The target is a bacterial HEPN domain-containing protein.

Target sequence: MKEDDIRILIQYRMEQADTALADAKFLIDGQRSPQSIVNRSYYAMFYAALALLQCQTKTPSKHTGVISLFDTEFVLKGVFPKELSKNFHKAFELRQKSDYRVMKKISAEQALDTWRKAREFVVALKNHVPP

Starting minibinder: QLSEEEKKFFFRPILARMYIFPDIDKKKLEKEFAKAFEGEDAKKIAKKIVKAAKKELKEILKKERRKQ

Predicted structure:
């Protein structure tokens, strides 16, 4: 894949992250399902992480592969603070439980916190991508 | 002795988990990863990997202190 094609894909993935954040904000403002807010917030982080992994020509096929590679390739190497990974893992856990009909309720407060953390995550990862 | 695949798919993810979550229950982590192996040696392999990751984590934390 050419360097320009990689840049376009990275930018597209970051746009997906922004769209997911905006969708989550819309759901928050409309007092909608905490589960939907967490879902959109998680995908914002997921797409931002995918964008960074694309810089390394890595395209994992599973969600756990994206989180694991983010942890091993960036957090373990000191590129990002541990807190970003903790927030990513928490969002994944909350999303995973709601998707499998586990008897776990997500509060509106948890959903809002997840969105705030997702916004911080996306900003941090965007600042790492060269123009 | 860890193979290159074992290092990639098990050692580094375990190491990262211990680095990110320093209070993680290491026995629970051994149990979780033992499920990825089959046979009577699964627990021994998982324990070996966690032990190796714990040793490497100490080196990583030493390097972080020297950068301060």
């Amino acid at each position: 894949m050419k360097e320009d094609d990689i840049r376009i894909l990275i930018q597209y993935r970051m746009e997906q992250a922004d769209t997911a954040l905006a969708d989550a904000k819309f759901l928050i403002d409309g007092q909608r399902s905490p589960q939907s807010i967490v879902n959109r917030s998680y995908y914002a982080m997921f797409y931002a992480a995918l964008a960074l992994l694309q810089c390394q020509t890595k395209t994992p096929s599973k969600h756990t592969g994206v989180i694991s590679l983010f942890d091993t390739e960036f957090v373990l190497k000191g590129v990002f603070p541990k807190e970003l990974s903790k927030n990513f893992h928490k969002a994944f856990e909350l999303r995973q439980k709601s998707d499998y009909r586990v008897m776990k309720k997500i509060s509106a407060e948890q959903a809002l916190d997840t969105w705030r953390k997702a916004r911080e995550f996306v900003v941090a990862l965007k600042n790492h991508v060269p123009p | 002795q860890l193979s290159e695949e074992e290092k990639k798919f098990f050692f580094r993810p375990i190491l990262a988990r211990m680095y990110i979550f320093p209070d993680i229950d290491k026995k629970k982590l051994e149990k979780e990863f033992a499920k990825a192996f089959e046979g009577e040696d699964a627990k021994k392999i998982a324990k070996k990997i966690v032990k190796a990751a714990k040793k490497e984590l100490k080196e990583i934390l030493k390097k972080e202190r020297r950068k301060q």

All structures and effects described here are computed predictions, and none has been confirmed by experiment.

## Round 1

The replacements p.Ala16Ile and p.Phe21Leu come together. Ala16, in the binder's first helix, sits against target Asp71, Thr72 and Leu76, while Phe21, in the following loop, lies on target Lys86 and His89. Predicted binding is greatly reduced, and no reliable pose emerges. Isoleucine may crowd a tight spot, or leucine may cover less surface than the ring.

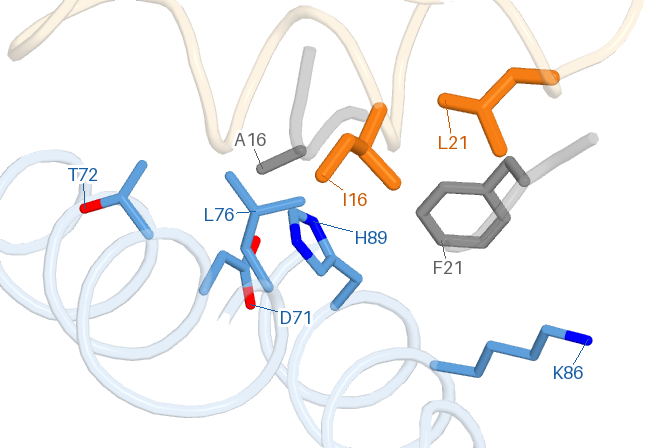
p.Ala16Ile and p.Phe21Leu overlaid on the earlier pose near target Asp71, Thr72, Leu76, Lys86 and His89, with old side chains gray, new ones orange and target residues blue. Dashes in these pictures mark polar contacts in a single prediction; the discussion ignores those that don't recur across predictions.

## Round 2

Next come p.Arg12Asn and p.Ile20Phe, both in the first helix. Arg12 rests on target Thr72, hydrogen-bonds to its backbone and forms a salt bridge with Glu73, despite the like charge of Lys77 nearby. Ile20 contacts target Asp71, Val75 and Ser85. The variant is predicted to bind far worse and cannot be placed with confidence. Asparagine lacks arginine's reach and charge, and phenylalanine may fit poorly; either could be responsible.

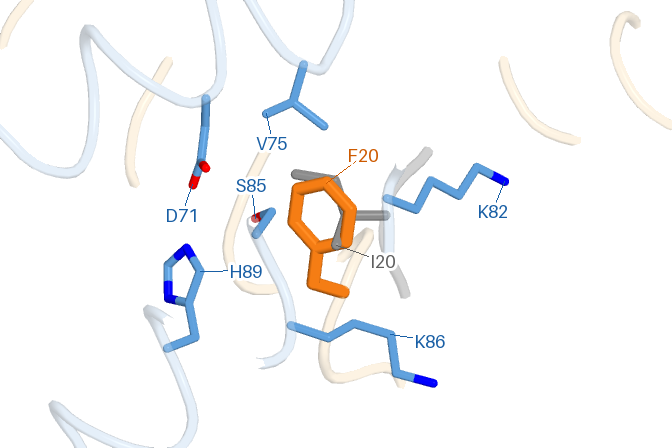
p.Ile20Phe with target Asp71, Val75, Ser85 and their neighbors.

## Round 3

Here p.Ala16Arg is paired with p.Arg17Tyr. Ala16 faces the target's Asp71, Thr72 and Leu76, and neighboring Arg17 only grazes target His89. Predicted binding is much weaker, with no dependable pose. Arginine could in principle pair with Asp71, but probably lacks room here, although the tyrosine may also contribute.

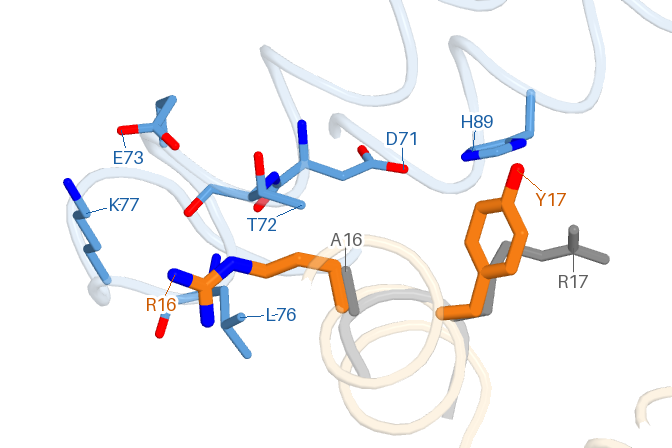
p.Ala16Arg and p.Arg17Tyr overlaid on the earlier pose, near target Asp71, Thr72, Leu76 and His89.

## Round 4

Both p.Leu15Asp and p.Ile60Lys affect residues near target Leu76: Leu15 packs against it from the first helix, and Ile60 brushes it from the third. Predicted binding is sharply reduced, leaving the pose uncertain. Charged groups make poor partners for a leucine, and they may also disturb the packing between the binder's helices.

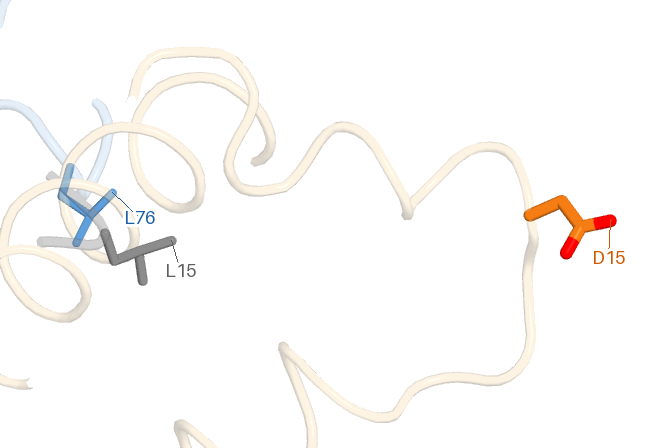
p.Leu15Asp overlaid on the earlier pose beside target Leu76.

## Round 5

On its own, p.Ile60Leu reshapes the side chain that brushes target Leu76. Predicted binding is essentially unchanged, and the starting design remains the running best. Leucine makes the same glancing contact, suggesting that this peripheral position accepts either hydrophobic shape.

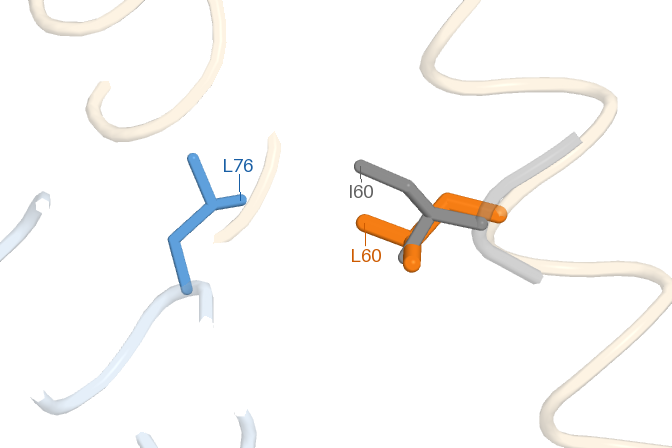
p.Ile60Leu beside target Leu76.

## Round 6

With p.Leu15Glu and p.Phe21Gln, polar side chains replace the leucine on target Leu76 and the ring on target Lys86 and His89. The design is predicted to bind much worse, and its placement is unresolved. Loss of nonpolar packing at either site is a plausible cause.

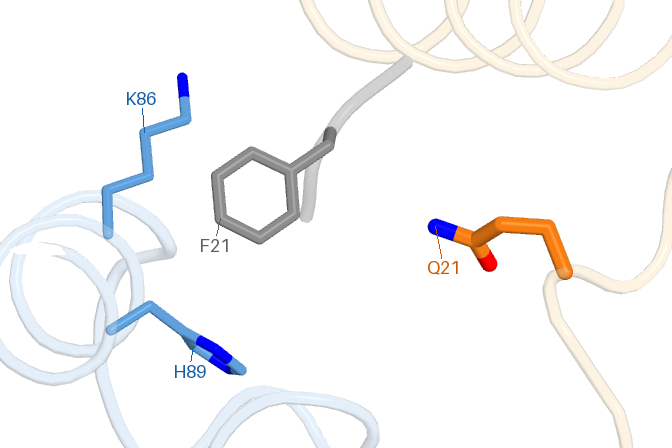
p.Phe21Gln overlaid on the earlier pose near target Lys86 and His89.

## Round 7

This round combines p.Leu15Met, at the contact with target Leu76, and p.Ile20Lys, at the contact with target Asp71, Val75 and Ser85. Predicted binding is far weaker, without a trustworthy pose. Methionine is the milder change, so I suspect the lysine, which would bring a charge against Val75, but the pair cannot be separated.

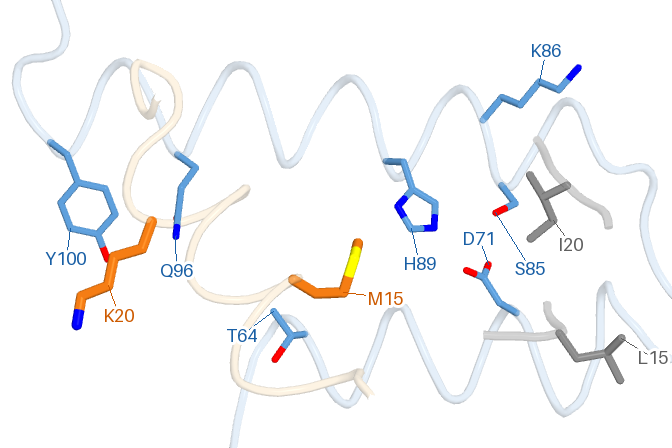
p.Ile20Lys and p.Leu15Met overlaid on the earlier pose, with target residues including Asp71, Ser85, Lys86 and His89.

## Round 8

The single replacement p.Ala16Tyr puts a large ring where a methyl group meets target Asp71, Thr72 and Leu76. Predicted binding is greatly reduced, and no convincing complex forms. This time position 16 alone is responsible. The binder's helix probably lies too close to the target for extra bulk, which would also fit the isoleucine and arginine results.

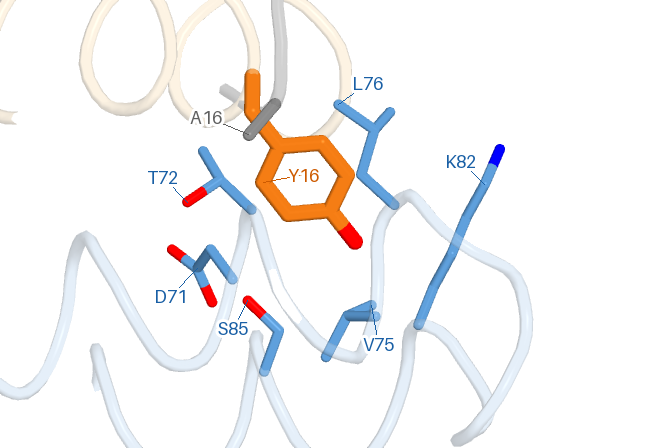
p.Ala16Tyr among target Asp71, Thr72, Val75 and Leu76.

## Round 9

Both p.Leu15Ser and p.Ile20Val shorten side chains, the first facing target Leu76 and the second target Asp71, Val75 and Ser85. The pair is predicted to bind far worse, with no well-defined pose. Serine gives up hydrophobic surface and valine loses a carbon, so looser packing at either site could explain it.

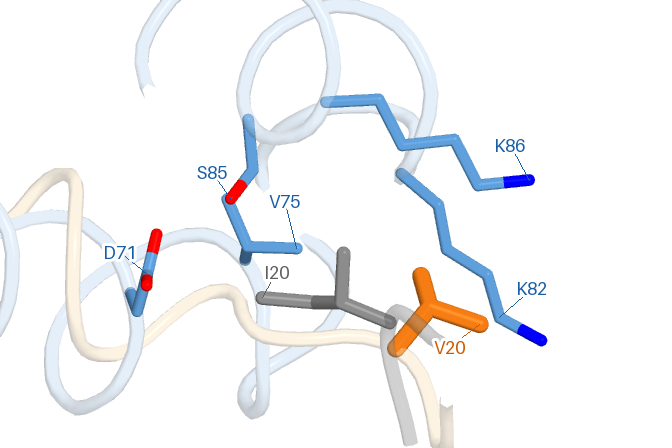
p.Ile20Val overlaid on the earlier pose near target Asp71, Val75 and Ser85.

## Round 10

The replacements p.Phe37Met and p.Lys63Glu fall in the binder's second and third helices, where neither original residue makes steady contact with the target. Predicted binding is improved, and both are carried forward in the running best. The new residues make no steady contact either, so the interface does not explain the gain. An effect on the binder's own packing or charge balance is possible.

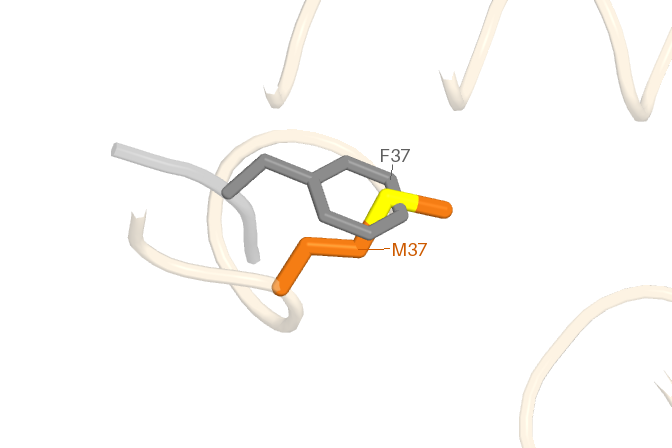
p.Phe37Met, with no target residue close enough to be drawn.

## Round 11

In p.Tyr19Trp, a larger ring replaces the first-helix tyrosine that lies against target Val75, Leu76 and Lys82 and makes a backbone hydrogen bond with Lys82. Predicted binding is much weaker. Tryptophan keeps these contacts and binder Pro13 gains one with target Ser68, but binder Leu15 loses its hold on Leu76. The bigger ring may be easing that hydrophobic pair apart.

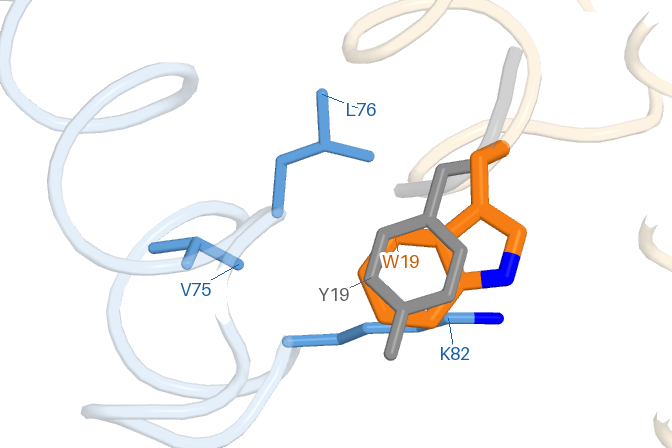
p.Tyr19Trp with target Val75, Leu76 and Lys82.

## Round 12

Here p.Gln1Met changes the binder's N-terminus, which has no stable target contact, and p.Arg17Asn changes the residue grazing target His89. The variant is predicted to bind much worse. Neither new residue holds a contact, and the pose shifts. Arg17 may matter more than its light touch suggests, or asparagine may weaken the helix, though a role for Met1 is not excluded.

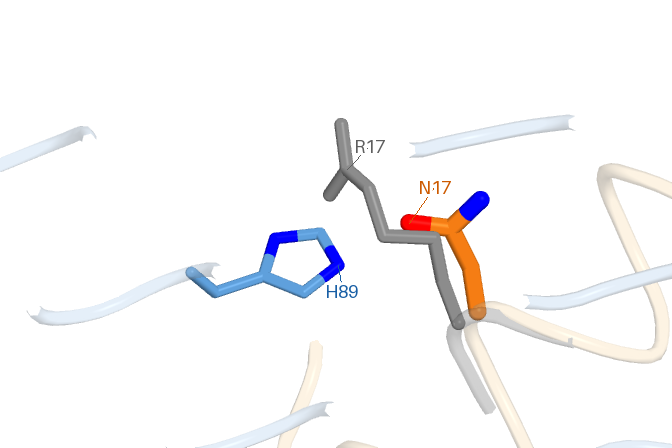
p.Arg17Asn near target His89.

## Round 13

The next pair is p.Pro13Val and p.Ala36Glu. Pro13, in the first helix, rests on target Thr72, while Ala36, in the second, has no lasting target contact. Predicted binding is stronger, and both replacements join the running best. Val13 touches target Ser68 as well as Thr72, Glu36 just reaches target Thr64, and binder Phe9 now packs against target Leu69. Replacing proline restores a backbone NH and may let the helix seat better, but the credit belongs to the pair.

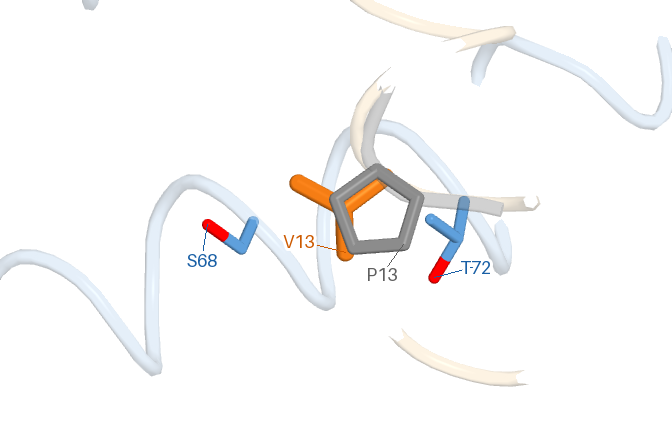
p.Pro13Val with target Ser68 and Thr72.

## Round 14

Now p.Leu15Glu returns alongside p.Tyr19Gln. In the running best, both original residues cover target Leu76, and Tyr19 also packs against and hydrogen-bonds with target Lys82. Predicted binding is severely reduced, and the binder finds no settled position. Stripping the nonpolar cover from Leu76 is a likely reason.

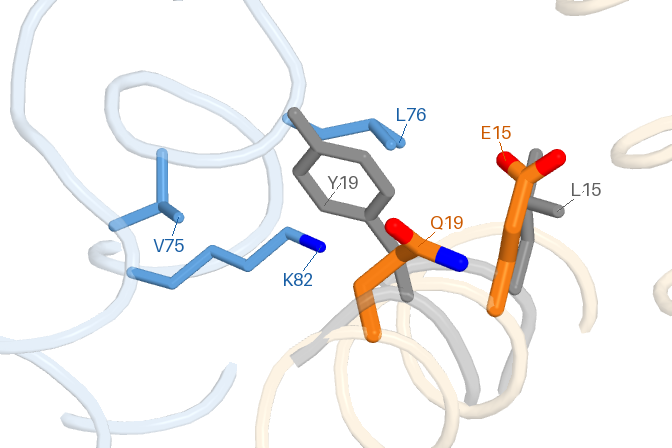
p.Tyr19Gln and p.Leu15Glu overlaid on the earlier pose near target Val75, Leu76 and Lys82.

## Round 15

With p.Val13Tyr, an aromatic ring replaces the valine lying on target Ser68 and Thr72. This design is predicted to bind far worse. Tyrosine still touches Ser68 but loses Thr72, which both proline and valine reached. The site seems to suit a compact side chain.

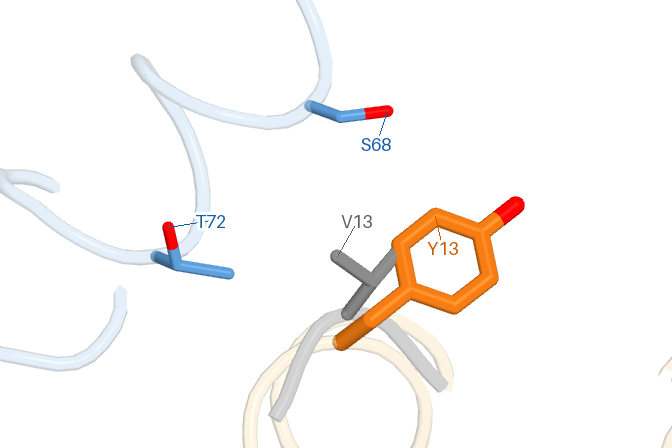
p.Val13Tyr with target Ser68 and Thr72.

## Round 16

The replacements p.Ala16Met and p.Arg17Ala enlarge the residue facing target Asp71, Thr72 and Leu76 and trim the one that now packs against target His89. Predicted binding is far weaker, and no credible pose remains. Even flexible methionine may be too large at position 16, though losing the arginine could also be costly.

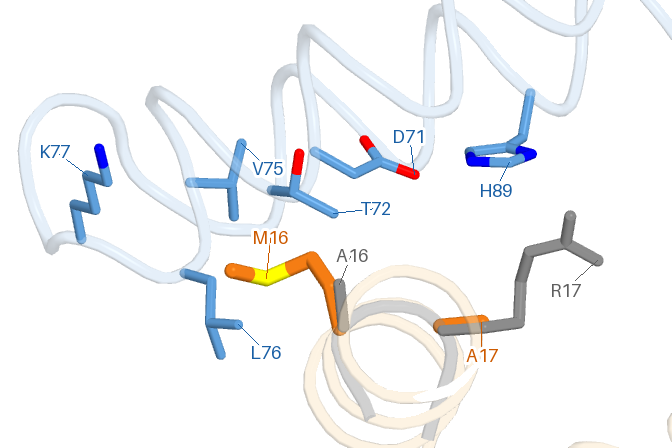
p.Ala16Met and p.Arg17Ala overlaid on the earlier pose near target Asp71, Thr72, Leu76 and His89.

## Round 17

In this round p.Phe9Ser removes the first-helix ring on target Leu69, while p.Ala16Val modestly enlarges the residue against target Asp71, Thr72 and Leu76. Predicted binding is greatly reduced. Ser9 makes no steady contact, and Val16 trades Thr72 for Val75. Binder Arg12 gains target Leu76 and moves away from Lys77, but binder Tyr19 loses both Leu76 and its hydrogen bond with Lys82. Valine may be wedging the helix out of place, with the missing ring perhaps adding to the loss.

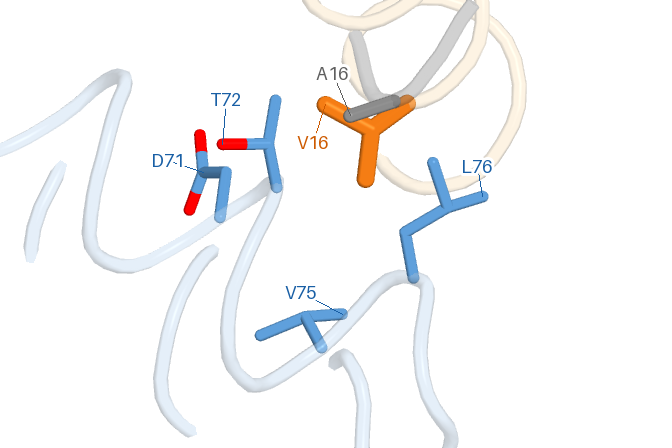
p.Ala16Val among target Asp71, Thr72, Val75 and Leu76.

## Round 18

The replacement p.Leu57Ala shortens a third-helix residue that has no steady contact with the target. Predicted binding is improved, and this becomes the running best. Ala57 also stays clear of the target, but binder Glu64 gains a salt bridge with target Lys82. The smaller side chain may let the third helix settle where that pairing is possible.

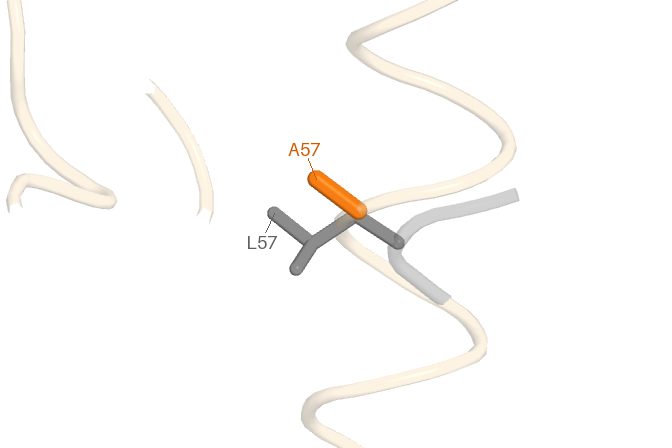
p.Leu57Ala, with no target residue near enough to be drawn.

## What the predictions favor

The best design overall carries p.Pro13Val, p.Ala36Glu, p.Phe37Met, p.Leu57Ala and p.Lys63Glu. It is predicted to bind far better than the starting design, with a confidently modelled interface.

Final sequence: QLSEEEKKFFFRVILARMYIFPDIDKKKLEKEFAKEMEGEDAKKIAKKIVKAAKKEAKEILKEERRKQ

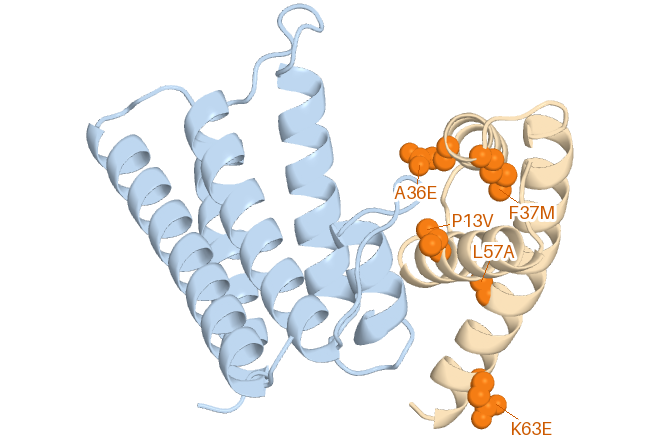
The final complex, with the target pale blue, the binder pale orange and side chains that differ from the start as orange spheres.

The predictions favor a binder helix lying close against the target's surface from Ser68 to Leu76. That means a very small residue at binder position 16, facing Asp71, Thr72 and Leu76, and a compact one such as valine at 13, facing Ser68 and Thr72.

Around these, the favored design keeps hydrophobic side chains: Leu15 and Tyr19 on target Leu76, Ile20 on Val75 and Ser85, Phe21 on Lys86 and His89, Phe9 on Thr64 and Leu69, and Phe10 on His63. Polar contacts complete the interface, with binder Arg12 engaging target Thr72 and Glu73, Arg17 lying on His89, Glu36 making a backbone hydrogen bond with His63, and Glu64 pairing with Lys82. Most of these positions were changed only in pairs or not at all, so their individual importance is less certain.

The clearest things to avoid are extra bulk at binder positions 13, 16 and 19, followed by polar or charged side chains at 15, 20 and 21. Predicted gains come instead from keeping that central packing intact while adjusting its edge and the helices behind it.